The target is small ribosomal subunit protein uS19c.

Target sequence: MTRSLKKNPFIAKHLLRKIAMLNTTWEKEIIVTWSRTSTIIPTMIGHTIAVHNGKEHFPIYITDRMVGHKLGEFSSTLNFRGHAKNDNRSRR

Starting antibody Fv, with heavy chain (HC) and light chain (LC) each numbered sequentially: VH: EVQLVQSGAEVKKPGSSVKVSCKASGYTFTKYEIHWVRQAPGQGLEWIGEIELPTDTIRYNQKFKDRATLTVDKSTSTAYMELSSLRSEDTAVYYCARELGPDYYGFLGVWGQGTLVTVSS VL: DIQMTQSPSSVSASVGDRVTITCKASQSVEGELAWYQQKPGKSPKLLIYKAGTRASGVPSRFSDSGSGTDFTLTISSLQPEDFATYFCQQDLYDESTFGGGTKVEIK

In silico complex, binder last:
Amino acid sequence: MTRSLKKNPFIAKHLLRKIAMLNTTWEKEIIVTWSRTSTIIPTMIGHTIAVHNGKEHFPIYITDRMVGHKLGEFSSTLNFRGHAKNDNRSRR
Amino acid sequence: EVQLVQSGAEVKKPGSSVKVSCKASGYTFTKYEIHWVRQAPGQGLEWIGEIELPTDTIRYNQKFKDRATLTVDKSTSTAYMELSSLRSEDTAVYYCARELGPDYYGFLGVWGQGTLVTVSS
Amino acid sequence: DIQMTQSPSSVSASVGDRVTITCKASQSVEGELAWYQQKPGKSPKLLIYKAGTRASGVPSRFSDSGSGTDFTLTISSLQPEDFATYFCQQDLYDESTFGGGTKVEIK
């Protein structure tokens, strides 16, 4: 199977199920996950997803600008920090 | 008490179809997903697919996508699995199963008794 | 598609023995793994899910460990009623997958 030329984004199935259920019922609750590698998709916008960073689940409010990125990009691990991400706050 | 009761054993010829029913009771049928799993004699478990009743979303094992059809009748709280173009290797016990709870992953806490489907000429 | 490989395929043990069964995933399933017990002629029964949570009524002699790709089910002191086949399952990816099973035989 050809790999690098064709990529399907990975999304943990429990996230897909939970997002779909919450959108259908119009409920908002914090979604807890360990899946740092899941891709953010448009149906997630407006939800808060708490993503594990090695020590705790860090809550991330999903915006349209985050679509296409991985959840782990917004939940920095505490074991290594090369640079603080200053831009995240200044553009809102 | 939560129960899943399946239809009785079936003997089928190659090329035909079978439709297995799974009647649910003891819970709110539309709040939980139903999975279908089969087990050939002396073999392991093979996932066929699932239907998410809160969202009406269906997922299939790609092996079965062209031959399997999952449906429900919400008025009778019954799930169905239809498998077409049967072959001898489709001889198996077919199970329906329900997830543990609405917030749980697809880990199967309640199982039907199984339906033996025998495909022979 | 993700493959789940169980080993050993069978094991013979005496009452009171510690039995370990392994399940290896072809790629990470994080902590999204379940274990089932199936006795002859019966439907499977959920034992452990989400790496470490025992289903209701499951004795404490059953435990699991692992994350990512390598998982182990342990029966700390085998009892006669533990004769069965054990299966692992992942449900992280779009298609759910079961391991091939491990048959535990009691001498």

Every structure and outcome here comes from computational prediction, with nothing measured at the bench.

The first mutant is HC R59K, with the starting design as the reference. HC R59, in CDR-H2, rests against target K13 and sits near the like charge of target R17. According to the prediction, the swap makes the binder worse at holding the target. The lysine only grazes K13, so the contact made by arginine is probably worth more than any repulsion costs.

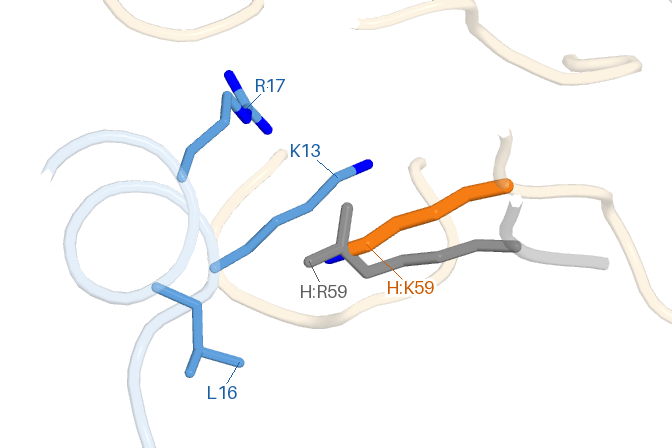
HC R59K, with the old side chain in gray, the new one in orange, and target K13, L16 and R17 in blue. These views use one predicted model apiece and draw its polar contacts as dashes; the text counts only contacts that most of the models share.

HC E50D shortens a CDR-H2 glutamate that forms salt bridges with target K13 and R17. Benchmarked against the reference, this mutant ranks far lower for predicted binding. No reliable pose emerges. Since aspartate keeps the charge, the likely problem is reach.

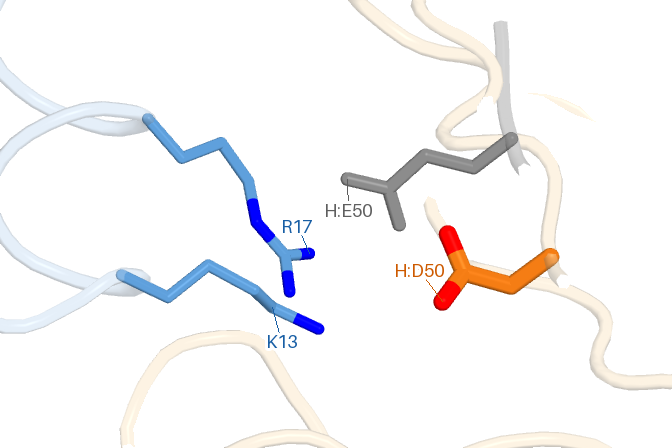
HC E50D beside target K13 and R17.

HC Y105L replaces a CDR-H3 tyrosine that lies against target H14. The thing to know about this swap is that it strengthens the modelled interaction. The leucine contacts target R17 and makes a backbone hydrogen bond to it, suggesting that removing the ring lets the loop settle against that arginine. HC Y105L joins the reference.

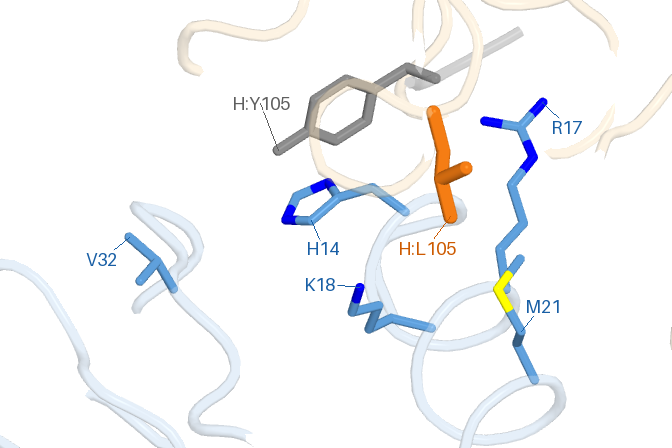
HC Y105L among target H14, R17, K18 and M21.

HC T55K puts a long, positive side chain where a CDR-H2 threonine meets target A20. Set against the reference, the mutant is predicted to bind more weakly. The lysine merely brushes target T24, and HC E52 loses its salt bridge to target R17. Lysine seems a poor match for the small, nonpolar surface of A20.

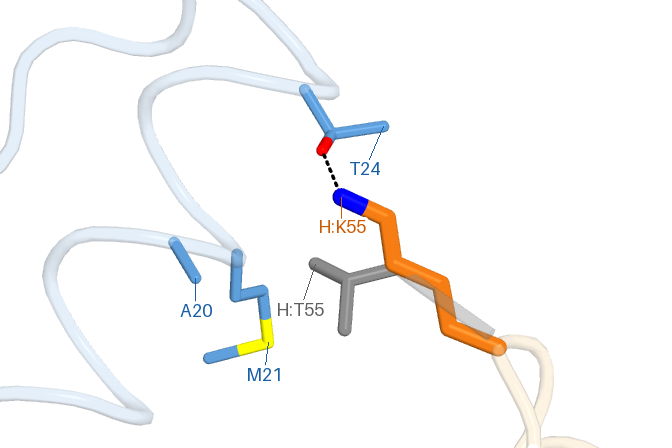
HC T55K near target A20, M21 and T24.

HC L105Q exchanges the leucine lying against target R17 for a polar residue. The prediction has the binder about as good at holding the target as before. Glutamine keeps both the packing and the backbone hydrogen bond with R17, so this position apparently does not need a hydrophobic side chain. The reference keeps leucine.

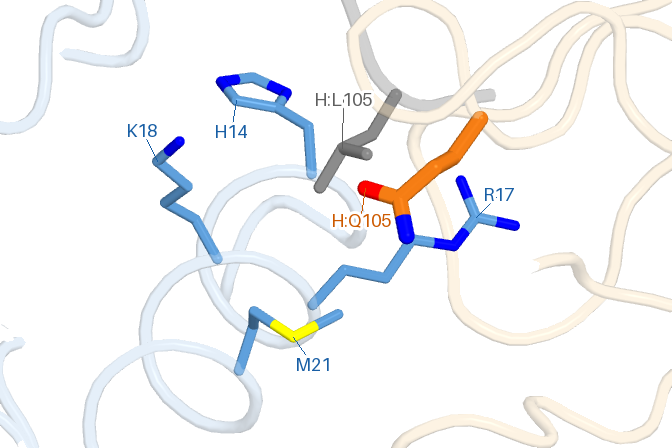
HC L105Q with target H14, R17, K18 and M21.

HC G106Q adds a side chain to a CDR-H3 glycine in marginal contact with target R17. Compared with the reference, the mutant ranks lower for computed binding. The glutamine scarcely reaches target H14, while R17 loses its salt bridge with HC E52 and its packing with HC L105. The small size or flexibility of glycine may be what lets those residues fit around R17.

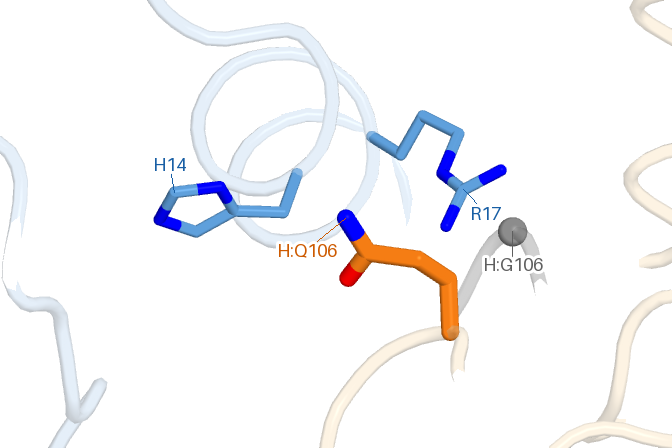
HC G106Q beside target H14 and R17.

LC Y93N changes a CDR-L3 tyrosine that leans on target F10 and makes a backbone hydrogen bond to target K13. This swap greatly weakens the predicted interaction. The binder cannot be placed with confidence, leaving no new contacts to inspect. Plausibly, a small amide cannot replace an aromatic ring against F10.

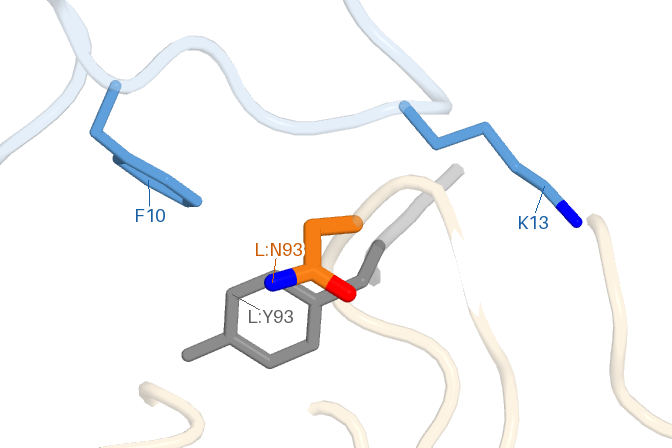
LC Y93N next to target F10 and K13.

LC E30H alters a CDR-L1 glutamate that sits against target S35 and hydrogen bonds to both it and target T37. So, mutant versus reference: the mutant is expected to bind far more weakly. Its pose is uncertain. Histidine may lack the reach and geometry that let a carboxylate accept hydrogen bonds from this target loop.

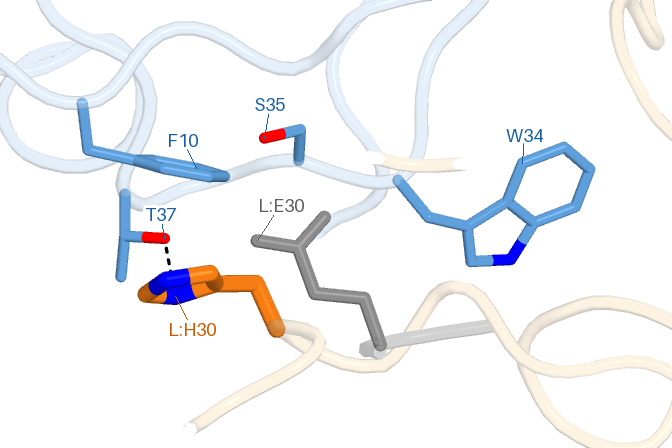
LC E30H with target F10, W34, S35 and T37.

HC T55V trades the hydroxyl of the threonine on target A20 for a methyl group. According to the prediction, the binder now holds the target better. Valine stays on A20, and HC R59 is no longer close to the like charge of target R17. Taken with the lysine result, this suggests a preference for a compact, nonpolar side chain at HC 55. The reference now carries HC T55V + Y105L.

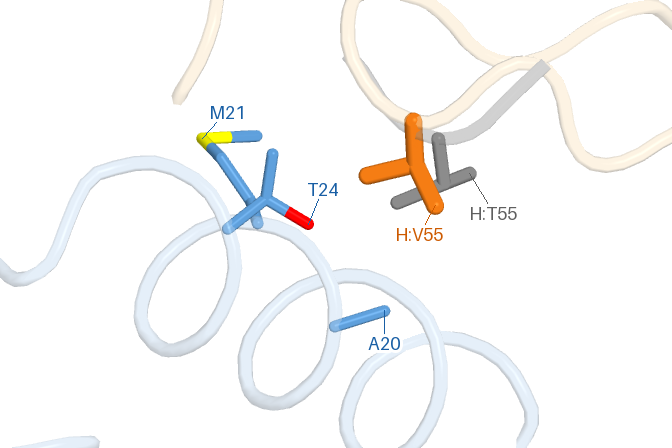
HC T55V near target A20, M21 and T24.

LC D94W places a bulky ring at a CDR-L3 aspartate that makes a backbone hydrogen bond to target K13. Benchmarked against the reference, the mutant ranks far lower for predicted binding. The hydrogen bond is gone, and tryptophan only skims K13. LC D91 gains packing against K13 while HC R59 loses it. Added bulk and the loss of an acid near that lysine could both contribute.

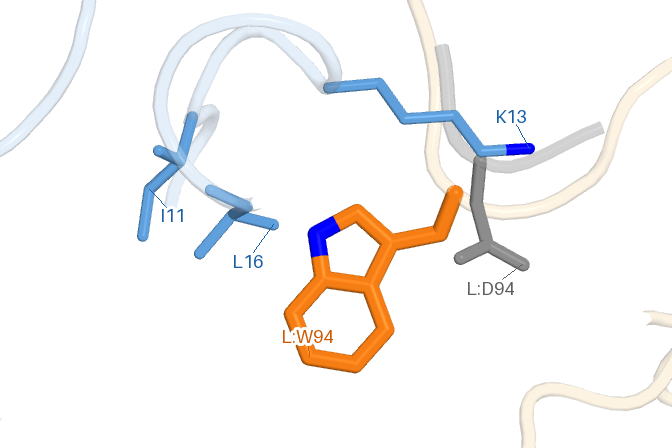
LC D94W beside target I11, K13 and L16.

HC E33K reverses the charge of a CDR-H1 glutamate that lies against target R17 and forms a salt bridge with it. The swap sharply weakens the modelled interaction. The lysine sits near the positive charges of target K13 and R17, and the pose shifts, bringing HC R59 near the charge of K13 too. R17 gains a salt bridge with HC E99 but loses its bridge with HC E50 and its hydrogen bond with HC L105, and HC V55 leaves target A20. Repulsion is the likely cause of this rearrangement.

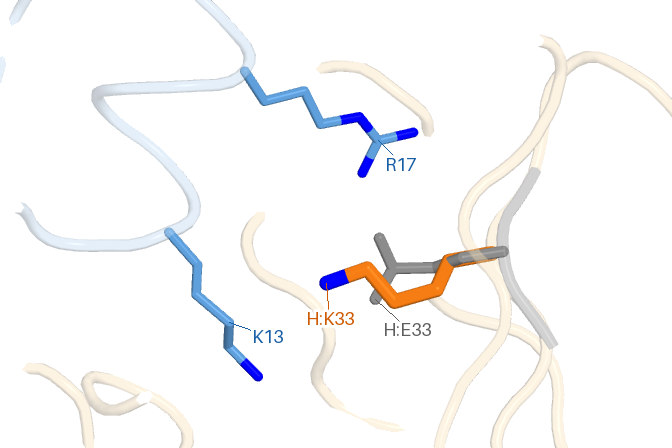
HC E33K with target K13 and R17, the old binder laid onto the new pose.

LC L92F enlarges a CDR-L3 leucine that touches target F10 and A12 and shares a backbone-to-backbone hydrogen bond with target K13. Next to the reference, the mutant is predicted to bind less tightly. Phenylalanine keeps those contacts and adds target H14, but LC E30 loses its hydrogen bond to target S35. The ring may disturb that nearby polar contact by more than its extra packing repays.

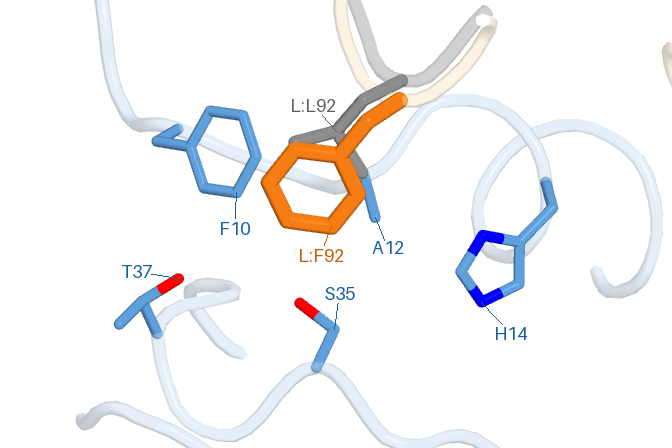
LC L92F among target F10, A12, H14, S35 and T37.

HC L105E puts an acid in place of the leucine against target R17. By the prediction, the binder is not appreciably better or worse at holding the target. Glutamate retains the packing and backbone hydrogen bond but forms no salt bridge, and HC P54 and V55 pick up contact with target M21. With leucine, glutamine and glutamate ranking alike, the shared fit against R17 probably matters more than charge. Leucine stays.

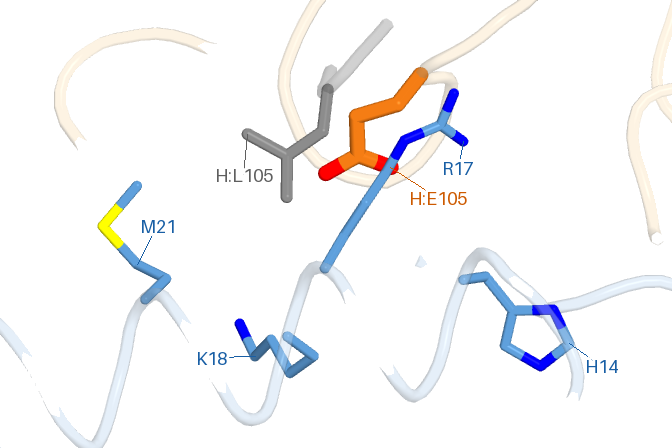
HC L105E with target H14, R17, K18 and M21.

LC E30H comes up again, now on the reference containing HC V55, where the glutamate still hydrogen bonds to target S35 and T37. The mutant ranks far below the reference for computed binding. Again there is no dependable pose, which supports the inference that histidine cannot stand in for the glutamate's hydrogen bonds.

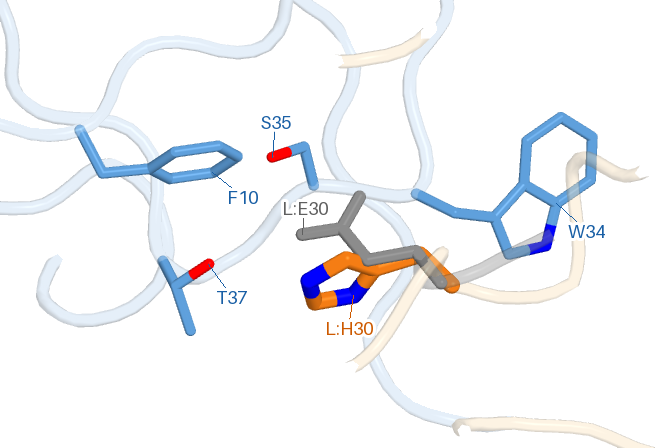
LC E30H laid onto the earlier design's pose, with target F10, W34, S35 and T37.

LC G31R gives a long side chain to a CDR-L1 glycine with no consistent target contact. The thing to know here is that the swap strengthens the predicted interaction. Arginine lies against target W34. Its flat, positive end suits an aromatic ring, so a cation–π interaction is a possible explanation. LC G31R joins the reference.

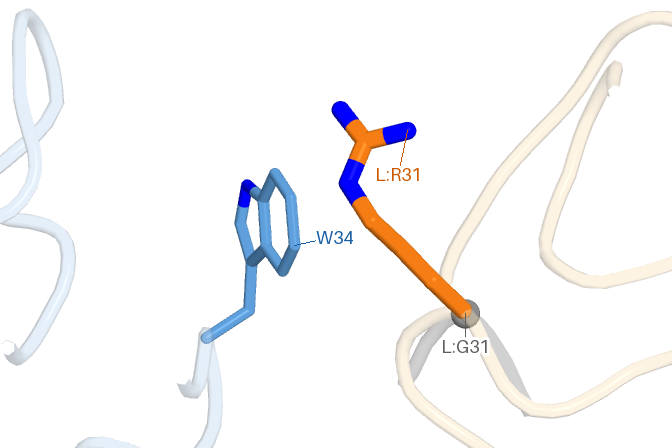
LC G31R beside target W34.

HC R59K is tried on this updated reference, where the arginine rests on target K13 despite their like charges. So, mutant versus reference: the mutant is expected to bind more weakly. Lysine again hardly meets K13, and the salt bridge between HC E52 and target R17 disappears. New packing of HC L105 on target K18 and LC D91 on K13 apparently does not compensate, and arginine stays.

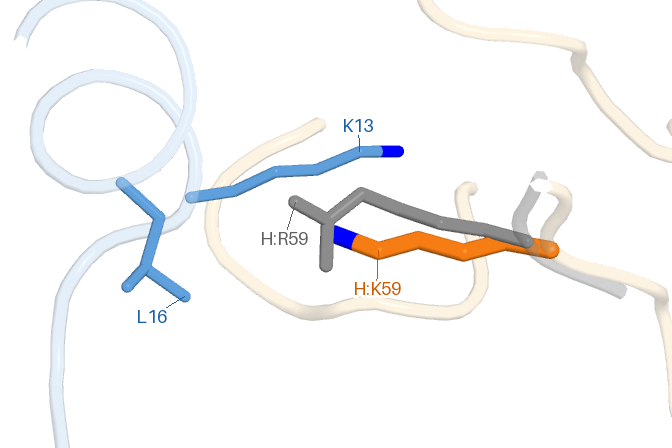
HC R59K near target K13 and L16.

The best design overall is HC T55V + HC Y105L + LC G31R. It ranks far above the start for predicted binding, and its interface is modelled with moderate confidence.

Final sequence: VH: EVQLVQSGAEVKKPGSSVKVSCKASGYTFTKYEIHWVRQAPGQGLEWIGEIELPVDTIRYNQKFKDRATLTVDKSTSTAYMELSSLRSEDTAVYYCARELGPDYLGFLGVWGQGTLVTVSS VL: DIQMTQSPSSVSASVGDRVTITCKASQSVERELAWYQQKPGKSPKLLIYKAGTRASGVPSRFSDSGSGTDFTLTISSLQPEDFATYFCQQDLYDESTFGGGTKVEIK

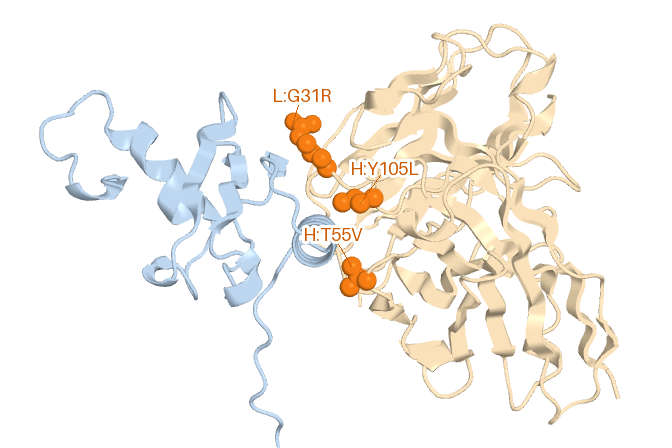
The whole final complex, with the target in pale blue, the binder in pale orange, and side chains that differ from the start as orange spheres.

The predictions favor a binder that surrounds target K13 and R17 with acids. HC E33 and E52 pair with R17, while HC E50 and LC D91 pair with both, and HC 50 appears to need the length of glutamate. LC L92, Y93 and D94 add backbone hydrogen bonds with K13, and the leucine and tyrosine cover target F10. Around this core, the preferred residues are glutamate at LC 30 for target S35, arginine at LC 31 for target W34, arginine over lysine at HC 59, and a compact, nonpolar valine at HC 55 for target A20. HC 105 does better with leucine than tyrosine and accepts glutamine or glutamate about equally, though its contact with R17 is not a steady feature of the final model.

The predictions disfavor lysine at HC 33 or 55, histidine at LC 30, a small polar replacement for the ring at LC 93, and added bulk at HC 106, LC 92 or LC 94. A new contact seems to help only when the existing salt bridges and hydrogen bonds around K13, R17 and S35 largely survive.